# Fitting a nanobody to a small ferredoxin-type domain

A small, acidic protein poses a problem of competition with water. Its charged side chains are already well solvated, so a partner must repay the cost of burying them while finding enough nonpolar surface to hold. The target here is the 2Fe-2S ferredoxin-type domain of subunit E of 1,2-phenylacetyl-CoA epoxidase from Escherichia coli. The binder is a 126-residue nanobody, with recognition loops CDR1, CDR2 and CDR3.

Target sequence: QKVTVRQDGRDREIVLNADDESILDAALRQGADLPYACKGGVCATCKCKVLRGKVAMETNYSLEPDELAAGYVLSCQALPLTSDVVVDFDAKG

Starting nanobody: EVQLVESGGGLVQPGGSLRLSCAASGRTFGIFLQAWYRQAPGKGRELVAGINRGGGTSYADSVKGRFTISRDNAKNTLYLQMNSLRPEDTAVYYCVARAVVAPGPHPGVYWYERYWGQGTLVTVSS

Predicted starting complex, target first:
């Protein structure tokens, strides 16, 4: 599985290994400098917007319903369901 | 509800082999069997082997070359072939699956839940 991560106006392709717990973990393992604090779903620091494809999230204690409806997810809790996923860390809600 | 049942554990001498199985049953919508973990007495749980949806595998350094993970999606069964077993492989082995449990409020967002089996004991001792 792979995910395109958009940050600072640039796209980076991140390849998830079977042992990656999240999009964030895979990106950090591959040298991306993405924002996070808790990794537990209780803060919104790892928030990103799904631009393409589908993701699944395990835990969300911080994003509001309107943010979820707009396509925001917590990258620390999310994994791709499709191979065409694009997430955007530059988006602001 | 998803249930995971591990089997194939037992007592084996060093250098021996075992094949672990993990069968998934129940509500399996969107399930994928993902990984084996183990927990030795008095230690934390550690990842042993994982397999992604596309069939890519990864292994802990301590088991590379000796263990092989595989998955039969038609049978909803995950396997771990363990060869050249050592006393330090002694542990309770757990399988892990993830399943999509609900669509979210956006077409690109879904919810998933992680499921664990009850574990199967592997003892490697002369």
């Amino acid at each position: 599985q792979k995910v395109t991560v958009r940050q600072d106006g640039r796209d980076r392709e991140i390849v998830l290994n079977a042992d990656d717990e999240s999009i964030l973990d895979a990106a950090l393992r591959q040298g991306a400098d993405l924002p996070y604090a808790c990794k537990g779903g209780v803060c919104a620091t790892c928030k990103c917007k799904v631009l393409r494809g589908k993701v699944a999230m395990e835990t969300n204690y911080s994003l509001e319903p309107d943010e979820l409806a707009a396509g925001y997810v917590l990258s620390c809790q999310a994994l791709p369901l499709t191979s065409d996923v694009v997430v955007d860390f530059d988006a602001k809600g | 509800e998803v249930q995971l049942v591990e089997s194939g554990g037992g007592l084996v001498q060093p250098g021996g082999s075992l094949r672990l199985s993990c069968a998934a049953s129940g509500r399996t919508f969107g399930i994928f069997l993902q990984a084996w973990y183990r927990q030795a007495p008095g230690k934390g749980r550690e990842l042993v082997a994982g397999i992604n949806r596309g069939g890519g595998t990864s292994y802990a350094d301590s088991v590379k070359g000796r263990f092989t993970i595989s998955r039969d999606n038609a049978k909803n069964t995950l396997y771990l072939q363990m060869n050249s077993l050592r006393p330090e492989d002694t542990a309770v082995y757990y399988c892990v699956a993830r399943a999509v449990v609900a669509p979210g409020p956006h077409p690109g967002v879904y919810w998933y839940e992680r499921y664990w089996g009850q574990g199967t004991l592997v003892t490697v001792s002369s």

All structures and outcomes here are computed rather than measured, and real binding may differ. Residues are numbered sequentially along each chain, without an antibody numbering scheme. Each variant is built on the current lead, the best design so far, and compared with it.

## The CDR3 loop

The starting nanobody is the first lead, although the model cannot place it reliably on the target.

Our model suggests that Y112P, in CDR3, hinders recognition of the target. Proline removes an aromatic ring and a backbone hydrogen-bond donor, and it restricts the chain. Any of these could matter, but neither design has a dependable placement from which to judge.

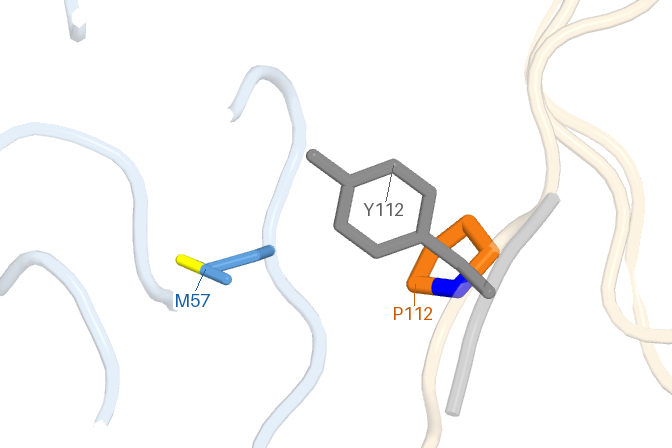
Y112P near target M57, with the old binder laid onto the new pose, the old side chain in gray, the new one in orange and the target in blue. Only one of the repeated predictions is pictured each time, with dashes for its possible hydrogen bonds; the description keeps to bonds found in a majority of the models.

Binding after H106Y, P107Y and Y110L is predicted to be weaker. These edits redistribute the rings along CDR3 and release a proline's constraint. The binder's position remains uncertain, so no contact explains the loss.

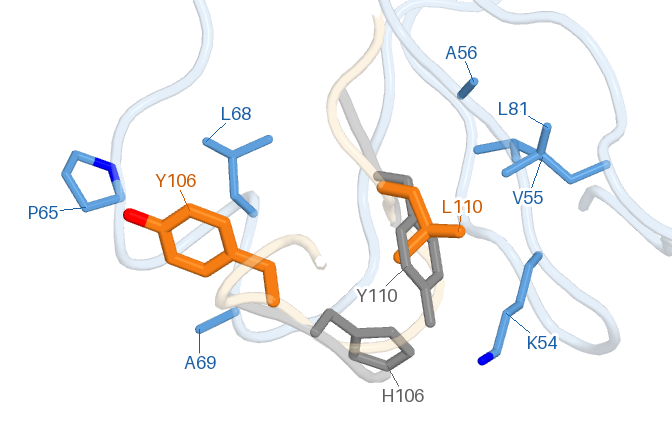
Y110L and H106Y with target K54, V55, A56, P65, L68, A69 and L81.

In the variant combining H106N, G108Y and W111N, the binder's modelled hold on the target is weaker. Small amides replace ring systems in CDR3, while a flexible glycine becomes bulky. Again there is no reliable interface to inspect, and the edits cannot be separated.

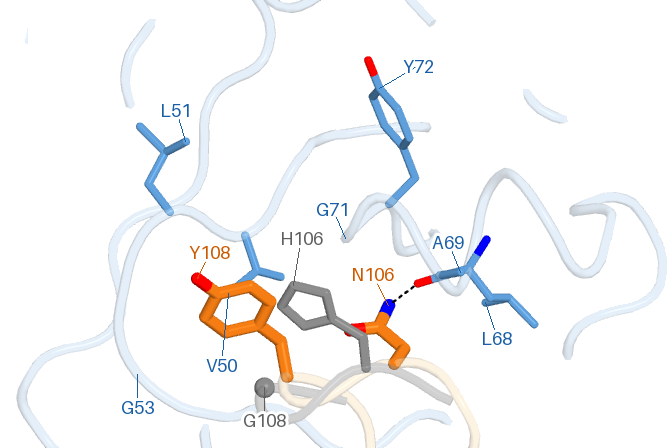
G108Y and H106N with target V50, L51, G53, L68, A69, G71 and Y72.

When S58N enters CDR2 and V100Y and R114F enter CDR3, predicted affinity falls. The binder gains aromatic surface and loses a positive charge without settling on the target. The starting design remains the current lead.

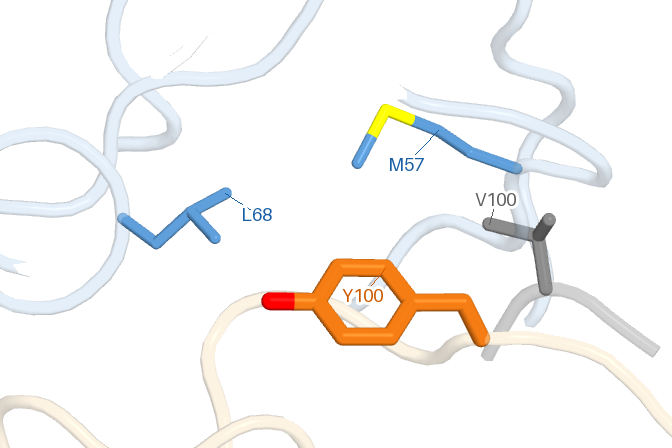
V100Y near target M57 and L68, with the old binder laid onto the new pose.

The model suggests that W111I with R114N enhances recognition. A credible interface now appears, in which binder I111 rests against target T59 and binder N114 forms a hydrogen bond with target E58. An amide is a suitable donor for that carboxylate, although either CDR3 edit could account for the gain. This variant becomes the current lead.

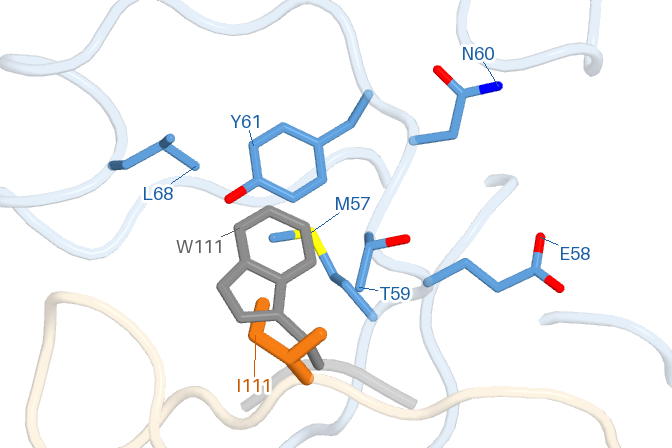
W111I with target M57, E58, T59, N60, Y61 and L68.

## Around the target's helix

Binding after H106M is expected to be much weaker. In the current lead, H106 of CDR3 lies against target A69, A70 and G71, where a helix gives way to a loop. With methionine, the binder no longer has a reliable placement. These small target residues leave backbone accessible, which may suit a flat, polar ring better than a flexible nonpolar chain.

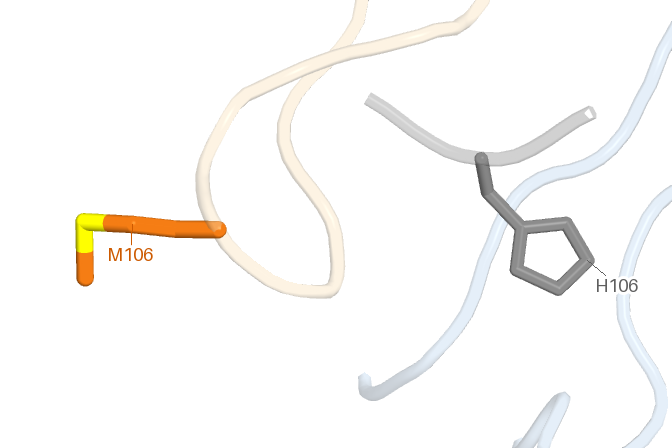
H106M, with the old binder laid onto the new pose and no target residue close enough to draw.

In the variant with P105W and G108T, the computed hold on the target is far weaker. Beforehand, binder P105 touches target L68 and A69, and binder G108 makes a backbone hydrogen bond with target V55. Afterwards the model cannot settle on an interface. Threonine may disturb a backbone shape that glycine permits, or tryptophan may be too large beside the helix.

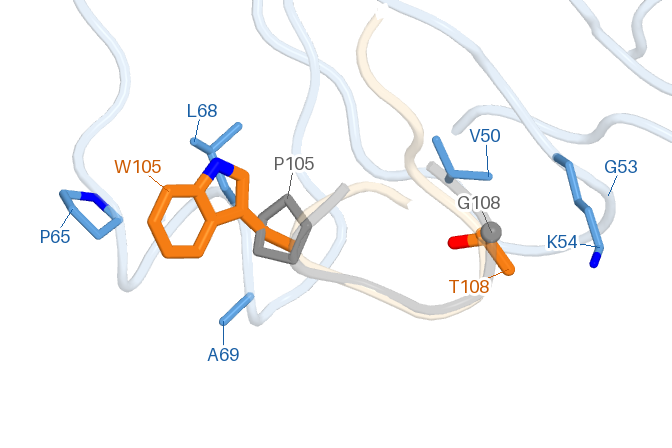
G108T and P105W with target V50, G53, K54, P65, L68 and A69.

When R98K, P105L and N114R are put into CDR3, predicted affinity rises. Binder K98 keeps arginine's contact with target L79 and adds a salt bridge to target E21. Binder L105 covers target L68 and A69, as proline does, and also reaches P65. The restored binder R114 replaces a hydrogen bond to target E58 with salt bridges to E21 and E58.

Better charge pairing and wider coverage of the helix plausibly outweigh the loss of binder I111's contact with target T59, but no single edit can be credited. All three are carried forward.

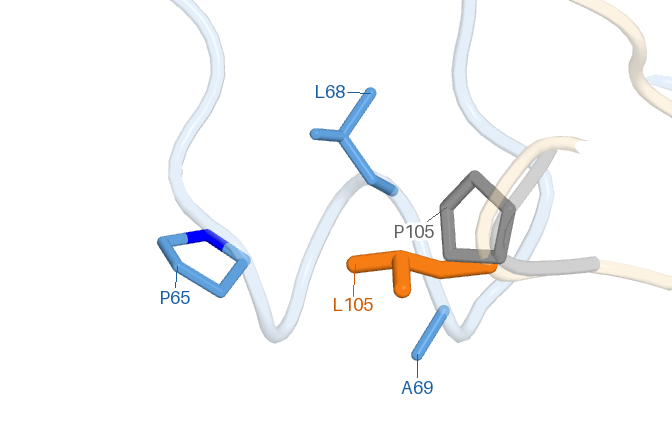
P105L with target P65, L68 and A69.

## Along the target strand at M57

Our model suggests that I111W enhances recognition. The binder's isoleucine only grazes target M57 and E58, whereas tryptophan lies against M57, N60 and L68. Its broad ring appears to span the space between strand and helix. Elsewhere, binder V109 gains contact with target G71, and binder F32 leaves target A56.

This variant becomes the current lead. Tryptophan is also the starting residue, so its earlier removal as part of a favorable pair is no proof that isoleucine suits the position better.

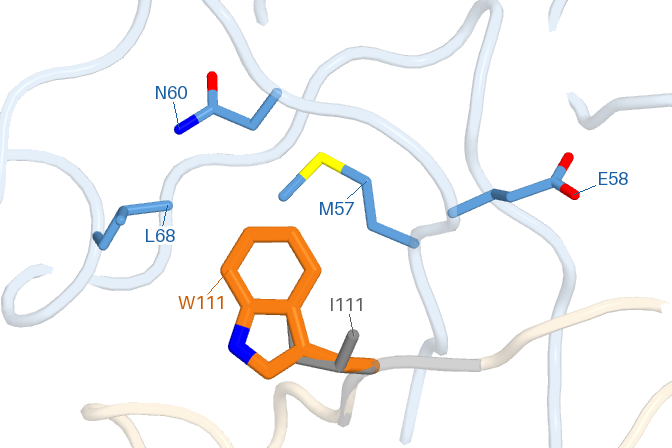
I111W with target M57, E58, N60 and L68.

Binding after W111E is predicted to be weaker. Glutamate merely brushes target M57 and loses N60 and L68. It offers little nonpolar surface and brings negative charge near target E58, either of which could be costly. Binder L33 also loses target A18. New contacts from binder F32, N52 and Y112, to target A56, A18 and E58 respectively, do not compensate, and tryptophan stays.

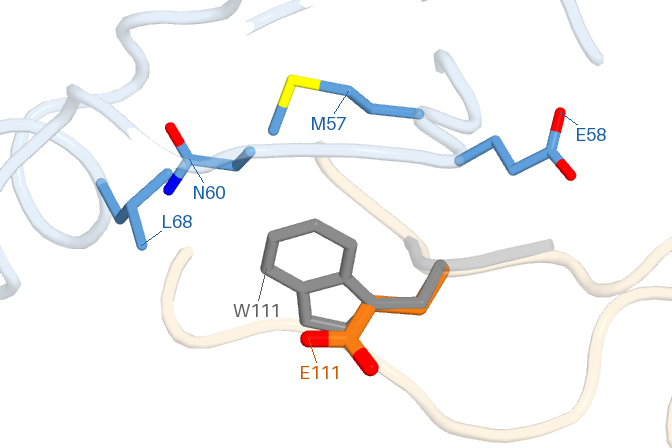
W111E with target M57, E58, N60 and L68.

With S58K, Y110I and W111F, the binder's modelled hold is much weaker. In CDR2, lysine still touches target A18 but gives up serine's packing and hydrogen bond with D19, forming no salt bridge in return. Binder I110 preserves the backbone hydrogen bonds to target V55 and M57 and the contact with L81, but lacks tyrosine's reach to K54 and A56. Binder F111 keeps target M57 and L68 and trades N60 for T59.

Although binder Y112 gains a backbone hydrogen bond with target T59, binder F32, L33 and L47 lose target L79, A18 and D19 respectively. Backbone pairing alone seems insufficient when so much side-chain contact disappears, though the responsible edit is unknown.

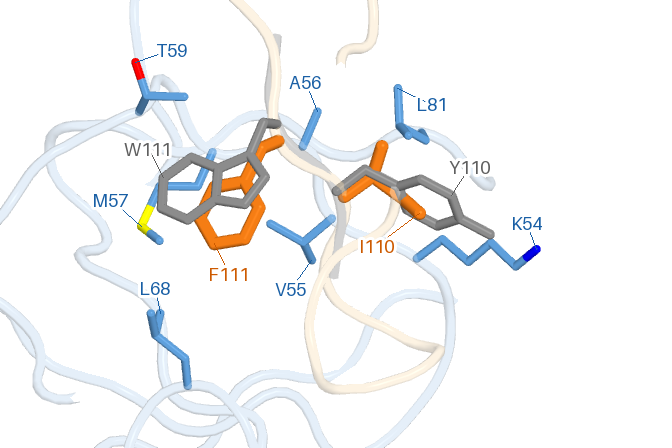
Y110I and W111F with target K54, V55, A56, M57, T59, L68 and L81.

## The flanks of the interface

When H106V is put into the binder, expected affinity falls sharply. Histidine's fit against target A69, A70 and G71 is lost, along with any dependable placement of the nanobody. Short, branched valine fares like the longer methionine, suggesting that nonpolar bulk cannot replace the ring's shape or polarity.

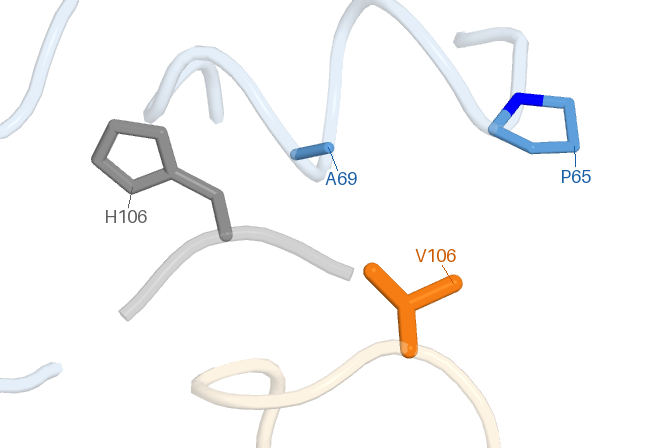
H106V near target P65 and A69, with the old binder laid onto the new pose.

The model suggests that L33F, in CDR1, has little effect on recognition. Either side chain touches target A18, whose methyl group probably offers nothing more to a larger partner. Binder W111 shifts from target N60 to T59, which also gains hydrogen bonds from binder Y112 and E113. These additions bring no clear benefit, and the current lead keeps leucine.

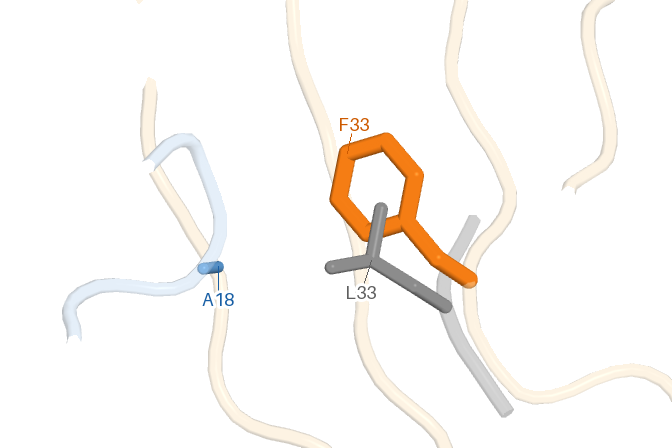
L33F with target A18.

Predicted binding after R53A, K98R and L105E is about the same. Binder R53, in CDR2, only skims target L81, so little is lost when alanine makes no steady contact. Binder R98 retains the salt bridge to target E21 but loses L79, while binder E105 keeps target L68 and A69 but loses P65.

Small adjustments may offset these losses: binder F32 meets target A56, binder H106 forms a hydrogen bond with the backbone of target A69, and binder V109 moves from target G71 to V50. The edits are not carried forward.

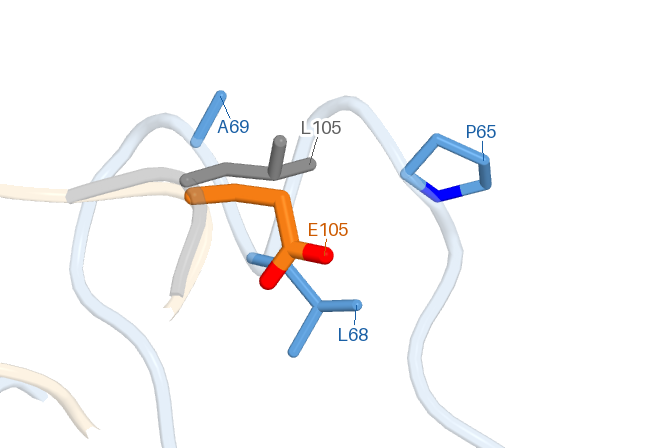
L105E with target P65, L68 and A69.

## The interface as a whole

The best design overall is the lead produced by I111W: EVQLVESGGGLVQPGGSLRLSCAASGRTFGIFLQAWYRQAPGKGRELVAGINRGGGTSYADSVKGRFTISRDNAKNTLYLQMNSLRPEDTAVYYCVAKAVVAPGLHPGVYWYERYWGQGTLVTVSS

It is predicted to bind far better than the starting nanobody, with moderate confidence in the interface. Because binder positions 111 and 114 return to their original residues, the only net edits are R98K and P105L.

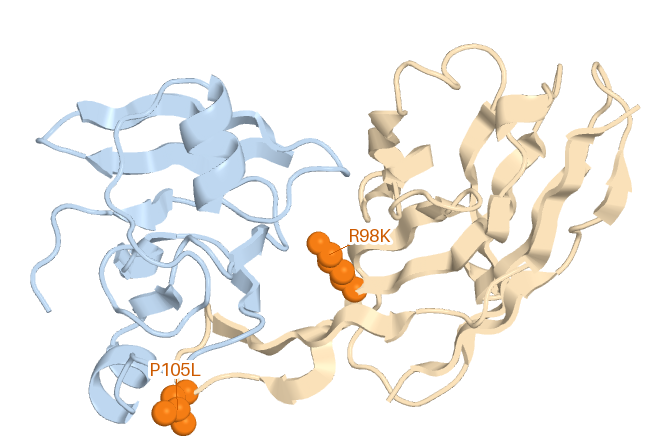
The final complex, with the target in pale blue, the binder in pale orange and the side chains that differ from the start as orange spheres.

The predictions favor a CDR3 that pairs with the target's strand, with the backbones of binder G108, Y110 and Y112 hydrogen-bonded to target V55 and M57. Large aromatic side chains at binder positions 110 to 112 cover the surrounding surface. The clearest evidence is for tryptophan at 111, which outperforms isoleucine and glutamate in single edits. At the end of the target's helix, the model strongly prefers binder H106 to methionine or valine.

Around this core, the favored design sets positive side chains at binder 98 and 114 against the target's acidic patch of E21 and E58, with either lysine or arginine apparently serviceable at 98. A small hydrogen-bonding serine at binder 58 meets target D19. Binder position 33 accepts leucine or phenylalanine, and 105 accepts leucine or, alongside other edits, glutamate.

The predictions argue against aliphatic replacements for binder H106, a small or acidic residue at 111, and proline at 112. Enlarging binder G108, removing the ring of Y110 and replacing S58 also deserve caution, although each is tested only in combination with other edits.